Side-chain chemistry at a nanobody interface with an ImmA/IrrE family peptidase

A surface that mixes hydrophobic side chains with charges of both signs poses a difficult chemical problem. A binder must cover the nonpolar groups without stranding the charged ones, which give up water readily only when offered another partner. Such a site, built largely from helices, lay on the target studied here, an ImmA/IrrE family metallo-endopeptidase from Dermacoccus, or possibly one domain of it. The binder was a nanobody. All structures and outcomes were computed, so every statement about binding is a prediction from a model and not a measurement.

Target sequence: MTVADLVLLAESMGVFVRWAPAASMDELAVYQHATRTIWLRDGRADMPTRCSLAHELGHAHYRHEPHGDYRAQERSADEWAARLLISEDEYRSAERLVGHEVGALARELDVTHRLVIAWRRCHKAA

Starting nanobody: QVQLVESGGGLVQAGGSLRLSCAASGFTYPIVKVAWYRQAPGKEREWVAAIIPGIGRTKYADSVKGRFTISRDNAKNTVYLQMNSLKPEDTAVYYCYVLSGGDYWGQGTQVTVSA

Predicted structure:
């Protein structure tokens, strides 16, 4: 999925996506539940932007509020983003190509280390 | 309460067709992704096809490309898997997977393709 695909998905979820100048925010992305708006920091590379947007969409999907359990919310948003961005077929193909090391998988799948770890957590054998 | 109801499985001769349905109800969160998986006896679960309903993006496993089509009914909360040119190797239990506030799995529907 591209950044453009994720913006279209956000719109279908009733979520606004706005770009902020790099000087106006420190974070790569922020979800504001009160307005259902995701702010993206301008001037970043595609992969960090795509992964951050998918993570914030996870917060929007679950309707996370700022006073909730931060650790549980972050874990759920990462797992949601990982499920969205990494299909089981893509993951298995990457493993066959580059092995099991998280950094190698992250490079092959073009995602963050956090999302590879989150994907594995969601797909552990029962 | 959340319900995923698969239907449309059965026994069919090689070269035949079946249409599987996955009807979703009771979800609190929007349905973001729907996929079909299958599992043959003694084998690991295998991904078959996926759709992102909000944007209409579809993907297929190489083993089913050109034979299977995933689609949605815009008027209903239902996703279909049209399976054509069926082979004995397609024999499996087919599961519907839904991404919506978490992972949800249907009970499965048996597809048996005889030679």
């Amino acid at each position: 999925m591209t950044v453009a695909d994720l913006v279209l998905l956000a719109e279908s979820m009733g979520v606004f996506v706005r770009w902020a100048p790099a000087a106006s925010m420190d974070e790569l992305a922020v979800y504001q539940h009160a307005t259902r708006t995701i702010w993206l920091r301008d001037g970043r590379a595609d992969m960090p932007t795509r992964c951050s947007l998918a993570h914030e969409l996870g917060h929007a999907h679950y309707r996370h509020e700022p006073h909730g359990d931060y650790r549980a919310q972050e874990r759920s948003a990462d797992e949601w983003a990982a499920r969205l961005l990494i299909s089981e077929d893509e993951y298995r193909s990457a493993e066959r190509l580059v092995g099991h090391e998280v950094g190698a998988l992250a490079r092959e799948l073009d995602v963050t280390h956090r999302l590879v770890i989150a994907w594995r957590r969601c797909h552990k054998a029962a | 309460q959340v319900q995923l109801v698969e239907s449309g499985g059965g026994l069919v001769q090689a070269g035949g067709s079946l249409r599987l349905s996955c009807a979703a109800s009771g979800f609190t969160y929007p349905i973001v992704k729907v996929a079909w998986y299958r599992q043959a006896p003694g084998k690991e679960r295998e991904w078959v096809a996926a759709i992102i309903p909000g944007i209409g993006r579809t993907k297929y496993a190489d083993s089913v490309k050109g034979r299977f089509t995933i689609s949605r009914d815009n008027a209903k909360n239902t996703v279909y898997l049209q399976m054509n040119s069926l082979k004995p190797e397609d024999t499996a239990v087919y599961y519907c997977y839904v991404l919506s506030g978490g992972d949800y799995w249907g009970q499965g529907t048996q597809v048996t393709v005889s030679a």

Residues are numbered sequentially along each chain, without an antibody numbering scheme. Each step changed the best nanobody so far, called the template, and was compared with it. Changed residues always belong to the nanobody, and the partners they touch belong to the target.

The first step combined S100G and D103I in CDR3. S100 had only grazed target H61, whereas D103 lay against target R83 and formed a salt bridge with it. Computed binding went down, and the template was kept. The variant had no reliable pose. Isoleucine cannot pair with arginine's charge, and glycine may have loosened the loop, but their effects could not be separated.

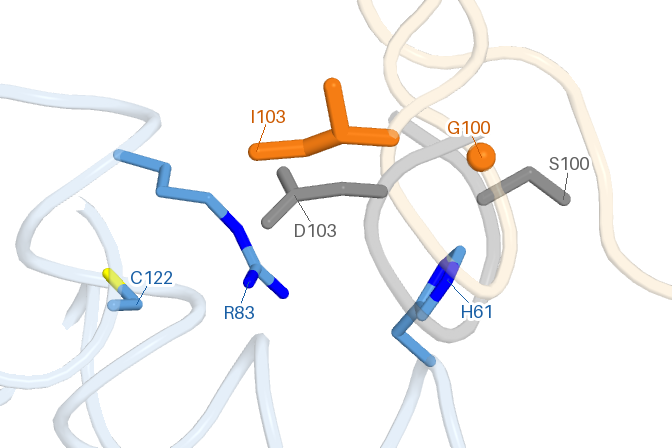
The S100G and D103I changes near target H61 and R83, with old side chains in gray, new ones in orange and target residues in blue, as in all close-ups. Dashes in these pictures mark polar contacts in a single prediction; a bond that most other predictions lack is treated as absent in the text.

Next came Y29K in CDR1, where the tyrosine had rested against target H61 and Y62. The change was predicted to be harmful and was set aside. No dependable placement emerged, perhaps because a flexible lysine, in this template, replaced the packing between rings poorly.

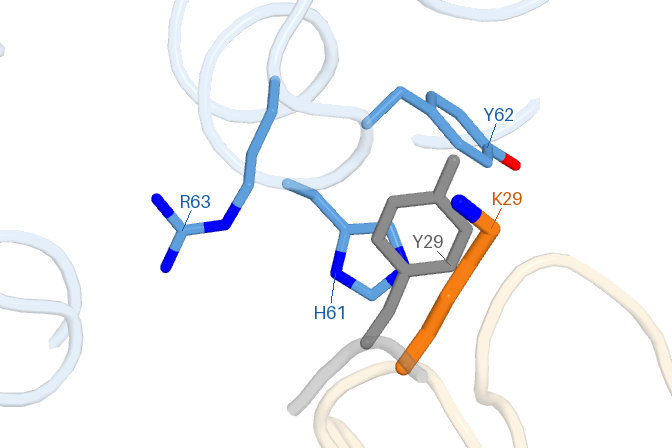
The Y29K change with target H61, Y62 and R63.

V32Y, also in CDR1, enlarged a valine that sat against target L9, H61 and W80. It was predicted to destabilize the complex severely. The model could not settle on a pose, and the likeliest explanation was that a space bounded by these side chains had no room for a phenol ring.

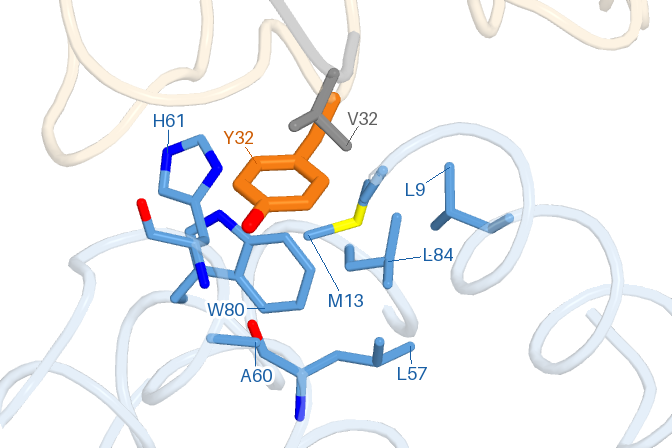
The V32Y variant laid onto the earlier pose, among target residues including L9, H61 and W80.

In CDR2, I55M replaced an isoleucine lying on D5, L8 and L9 of the target's first helix. Computed binding fell sharply, and the starting design remained the template. The variant's position was uncertain. Since methionine is also hydrophobic, the compact, branched shape of isoleucine probably mattered as well as its nonpolar character.

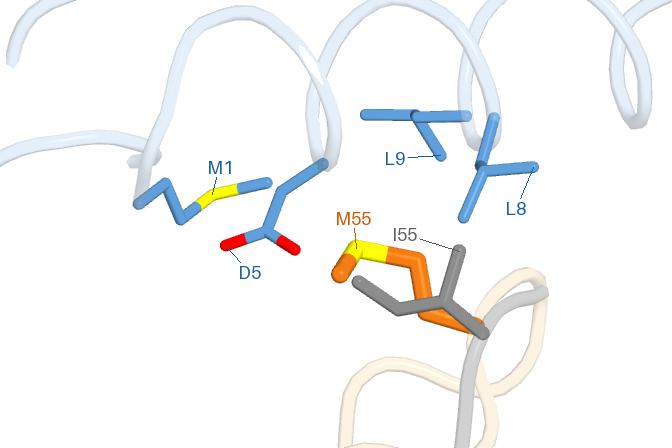
The I55M change with target M1, D5, L8 and L9.

The following step paired Y29N with Y97V. Y29 had packed against target H61 and Y62, while Y97 in CDR3 had only brushed target R83. Together they were expected to hurt binding badly, and neither was kept. No trustworthy pose was found. Each change exchanged an aromatic ring for a much smaller group, so lost packing at either position could have been responsible.

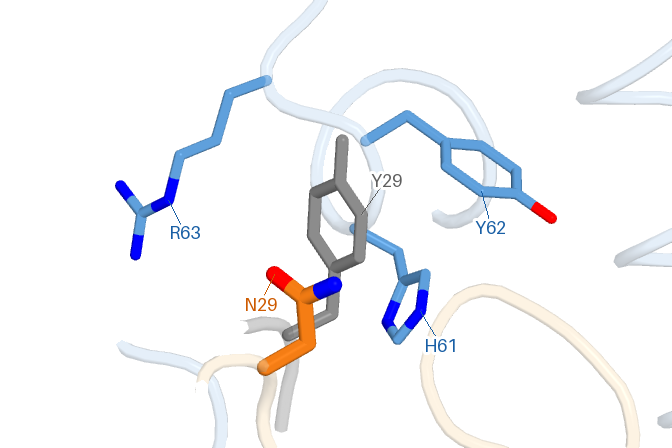
The Y29N change with target H61, Y62 and R63.

Y29K was then combined with L99W. The tyrosine had contacted target H61 and Y62, and L99 in CDR3 had lain on target W80 and R83. Computed binding rose greatly, and this variant became the template. K29 still packed against H61, while W99 covered W80 and R83 and reached L84. Hydrogen bonds appeared from K59 to target S87, from Y97 to R83 and from the S100 backbone to H61, although V32 lost touch with L9. Because Y29K alone had been unfavorable, the tryptophan was the likelier source of the gain, its broad indole suiting a patch of aromatic, aliphatic and arginine side chains.

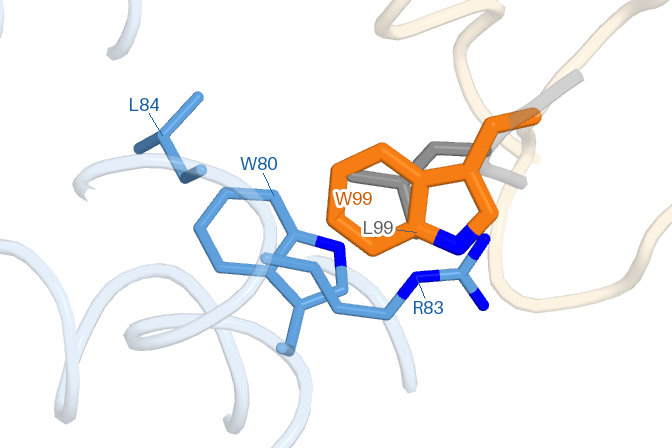
The L99W change with target W80, R83 and L84.

S100H altered the serine whose backbone now hydrogen-bonded to target H61. The prediction was strongly harmful, so serine stayed. The histidine scarcely met H61, the backbone bond was gone, and K59 lost its bond to target S87. A bulky ring may have kept the loop from approaching closely.

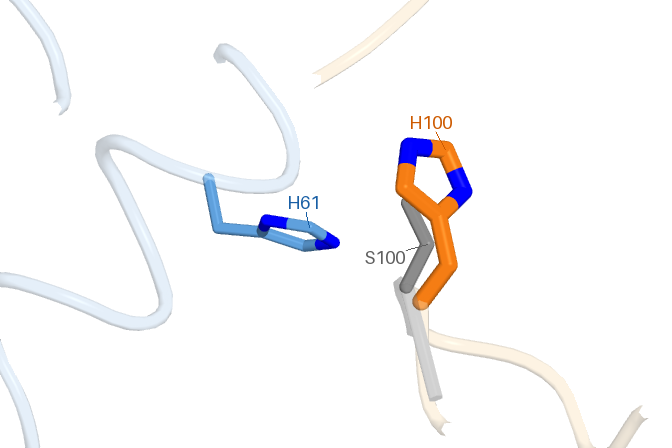
The S100H change with target H61.

Y97I removed the tyrosine that hydrogen-bonded to target R83. It was expected to hurt binding and was not carried forward. Isoleucine made no lasting contact with the target, and the bonds from K33 to the R83 backbone and from the S100 backbone to H61 also disappeared. These wider losses suggested that the ring had helped to position its neighbors.

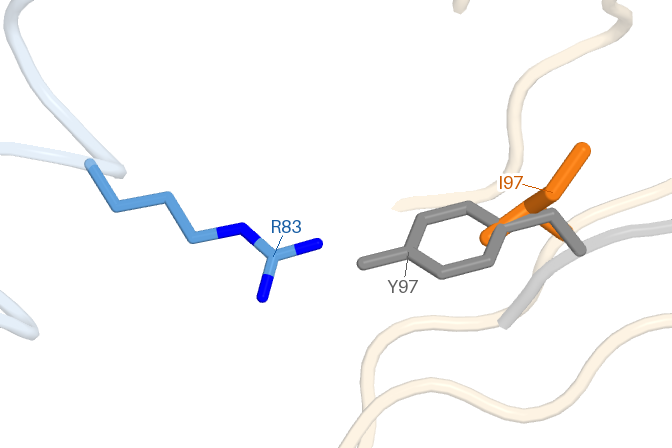
The Y97I change with target R83.

G101Q added a side chain to a CDR3 glycine whose backbone bonded to target H61 and Y62. Computed binding went down, leaving the template unchanged. Glutamine made only glancing contact with H61, and the bond between K59 and target S87 was lost. Glycine can adopt backbone angles that other residues find costly, which may have been what this part of the loop required.

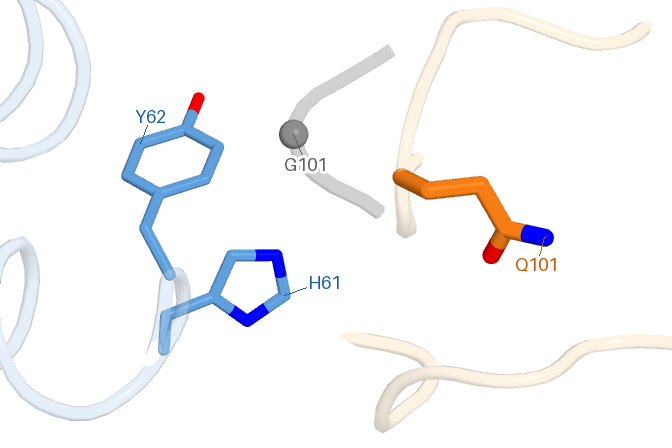
The G101Q change with target H61 and Y62.

Y97W substituted a larger ring for the tyrosine bonded to target R83. This change was predicted to be helpful and entered the template. W97 hardly touched R83, and K59 lost its bond to target S87, but K33 gained one to the backbone of target L84. The direct contacts did not explain the improvement. Taken with the isoleucine result, it suggested that aromatic bulk supporting the neighboring residues mattered more than the tyrosine's hydrogen bond.

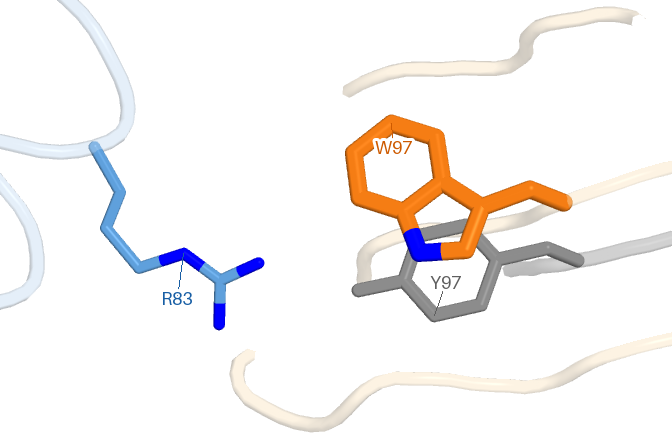
The Y97W change with target R83.

S100T and G101S were made together. The S100 backbone had bonded to target H61, and G101 in this template lightly touched H61, Y62 and W80. The pair was predicted to destabilize the complex greatly and was dropped. Locally the contacts looked richer, since the T100 backbone bonded to H61 and W80 and S101 packed against Y62. In CDR1, however, K29 came away from Y62 and P30 from target M13. Extra bulk in CDR3 may have displaced the adjacent loop.

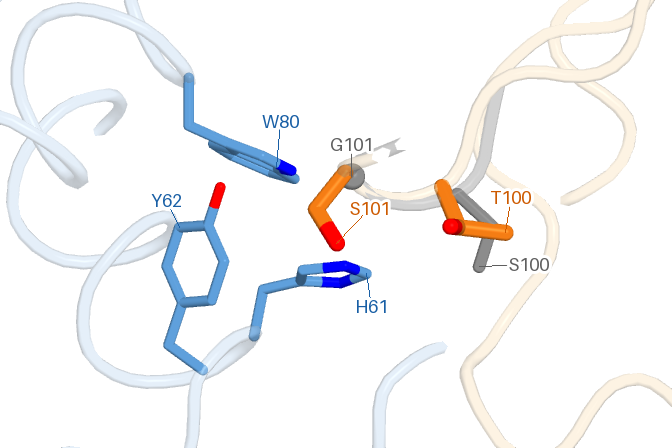
The S100T and G101S changes with target H61, Y62 and W80.

The next step joined P30E in CDR1 to G54L in CDR2. P30 had rested on target M13, and G54 had barely reached target S12. Computed binding went up, and both changes were carried forward. E30 kept the M13 contact while forming salt bridges with target R36 and R63 and a hydrogen bond to H61. L54 packed against L9 and S12, and its backbone bonded to S12. An acid beside arginines and a leucine on a partly nonpolar helix face were both plausible matches, though this step could not divide the credit.

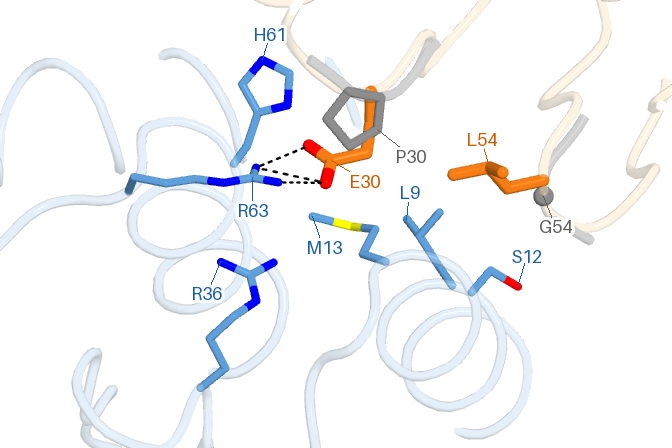
The P30E and G54L changes with target L9, S12, M13, R36, H61 and R63.

R57T was tested with W99L. R57 in CDR2 had lain against target D5 in a salt bridge, and W99 had covered target W80, R83 and L84. The combination was expected to hurt considerably, and the template stood. Threonine only skimmed D5, and leucine retained R83 and L84 but missed W80. The G101 backbone gained a bond to Y62, while K33 lost its packing on L84 and L54 its bond to S12. Either the missing charge or the smaller hydrophobic surface could have accounted for the decline.

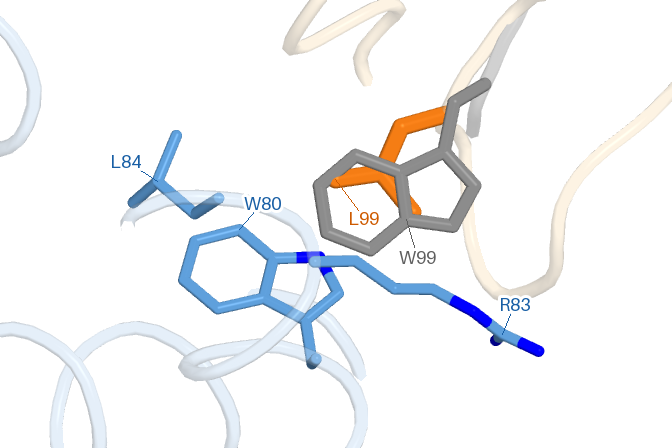
The W99L change with target W80, R83 and L84.

E30A and K33R both fell in CDR1. E30 had engaged target M13, R36, H61 and R63, while K33 bonded to the backbone of target R83 and L84 and packed against L84. Computed binding dropped steeply, and both were discarded. R33 preserved the backbone bonds and lay against S87, but A30 merely grazed S12 and M13. Elsewhere, V32 met L9 and L54 met L8, while K29 left Y62, I55 left L8 and L54 lost its bond to S12. The vanished salt bridges were the more obvious cause, although arginine's bulk could not be excluded.

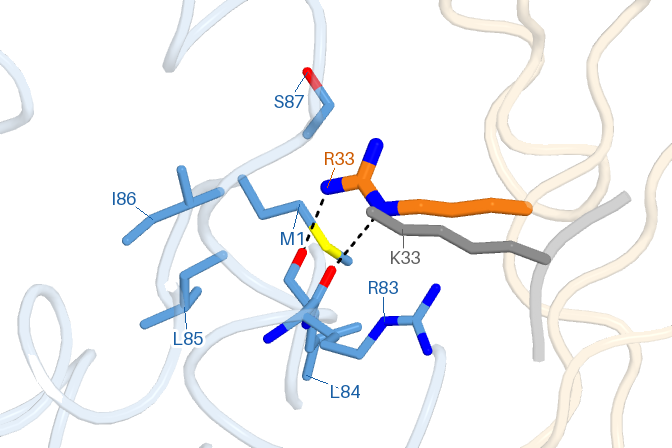
The K33R change with target residues including R83, L84 and S87.

L54N put a polar side chain of similar size in place of the leucine that packed against target L9 and S12 and bonded to S12 through its backbone. It was predicted to be harmful, and leucine was retained. Asparagine touched and hydrogen-bonded to S12 but no longer covered L9. E30 also lost its salt bridge to R36, while the G101 backbone gained a bond to Y62. Nonpolar contact with L9 therefore seemed to be part of leucine's value.

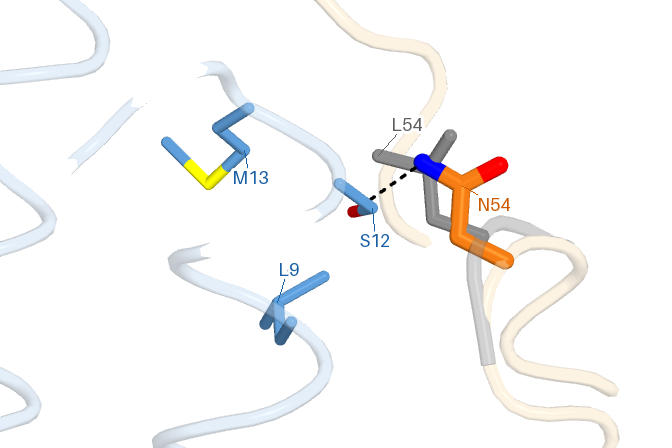
The L54N change with target L9, S12 and M13.

E30D was combined with G101E. E30 had reached target R36 and R63 as well as M13 and H61, and the G101 backbone had bonded to H61. A large destabilization was predicted, so the template was unchanged. D30 made only faint contact with M13 and H61, as E101 did with H61 and Y62. K29 lost Y62, and K33 lost its bonds to the R83 and L84 backbone. Aspartate was probably too short to reach the arginines, but replacing the glycine may have contributed too.

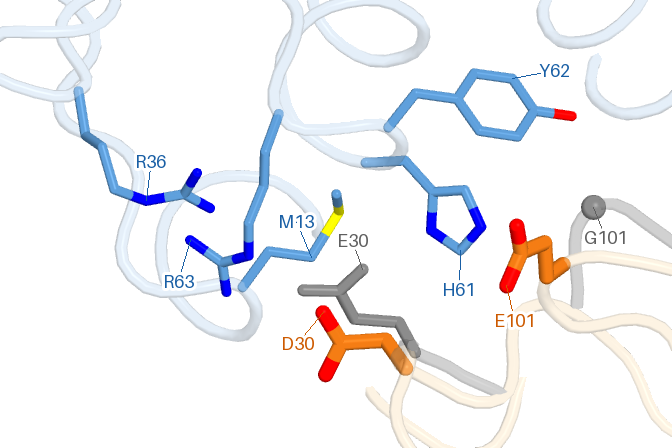
The E30D and G101E changes with target M13, R36, H61, Y62 and R63.

I55E and K59L were then made in CDR2. I55 had packed against target D5, L8 and L9, and K59 had formed salt bridges with target D89 and E90. Computed binding went far down, and the pair was rejected. The variant could not be placed with confidence. Glutamate would have brought a negative charge next to D5 and the leucines, while leucine at 59 would have deprived the acidic pair of its partner.

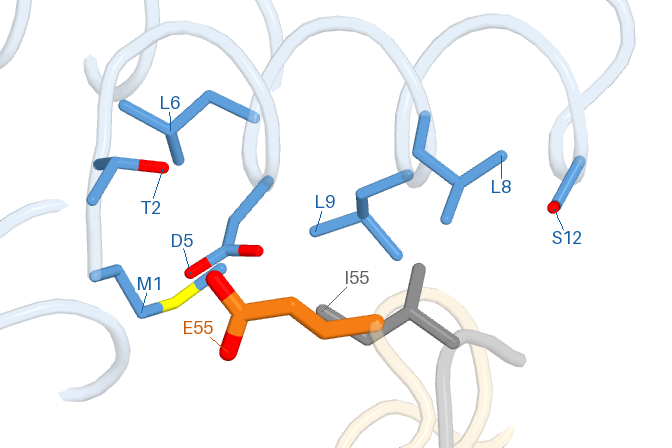
The I55E variant laid onto the earlier pose, with target residues including D5, L8 and L9.

W99L was also made alone, removing the indole from target W80, R83 and L84. It was predicted to be very harmful, and tryptophan stayed. Leucine packed only against R83, K33 lost its packing on L84, and L54 lost its bond to S12. New contacts from framework Y37 to target E88, K59 to E90 and the G101 backbone to Y62 did not compensate. This isolated change supported the inference that broad coverage of the patch drove the earlier gain at position 99.

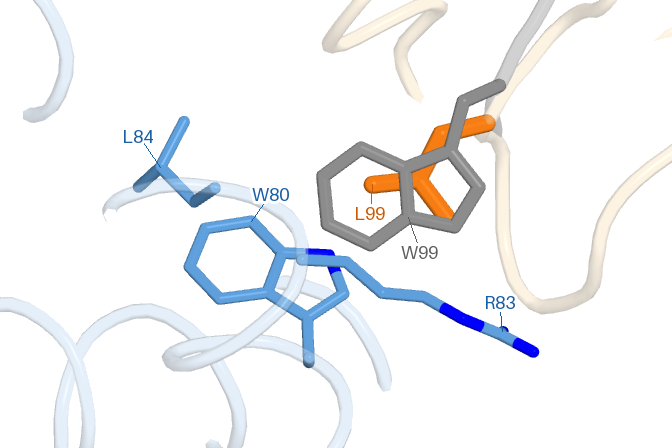
The W99L change with target W80, R83 and L84.

The best design overall carried Y29K, P30E, G54L, Y97W and L99W. Its interface was modelled with confidence, and its predicted binding was far better than that of the starting nanobody.

Final nanobody: QVQLVESGGGLVQAGGSLRLSCAASGFTKEIVKVAWYRQAPGKEREWVAAIIPLIGRTKYADSVKGRFTISRDNAKNTVYLQMNSLKPEDTAVYYCWVWSGGDYWGQGTQVTVSA

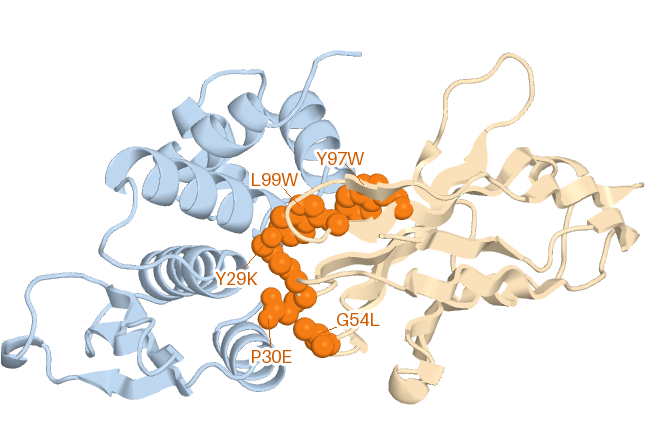
The whole final complex, with the target in pale blue, the nanobody in pale orange and the side chains that differ from the start as orange spheres.

The predictions favored a binder that covered the target's nonpolar patches with well-fitted side chains. The clearest preference was for tryptophan at nanobody position 99, across target W80, R83 and L84, with another large aromatic residue at 97 in an apparently supporting role. The target's first helix was best met by leucine at 54 and isoleucine at 55, and valine at 32 suited the space beside target W80. Lysine at 29 was accommodated but never shown to help by itself.

Around these patches, the favored design matched charges. Nanobody E30 reached target R36 and R63, R57 met D5, K59 met D89 and E90, and D103 met R83, while K33 bonded to the target backbone at R83 and L84. These positions were changed only in combination, so their individual worth remained less certain. The predictions argued against shortening the acid at 30 or removing these charges, and more directly against a bulky ring at 32, a polar residue at 54, methionine at 55 and smaller aliphatic residues at 97 or 99. They also favored leaving S100 and G101 small, where the nanobody's backbone approached target H61.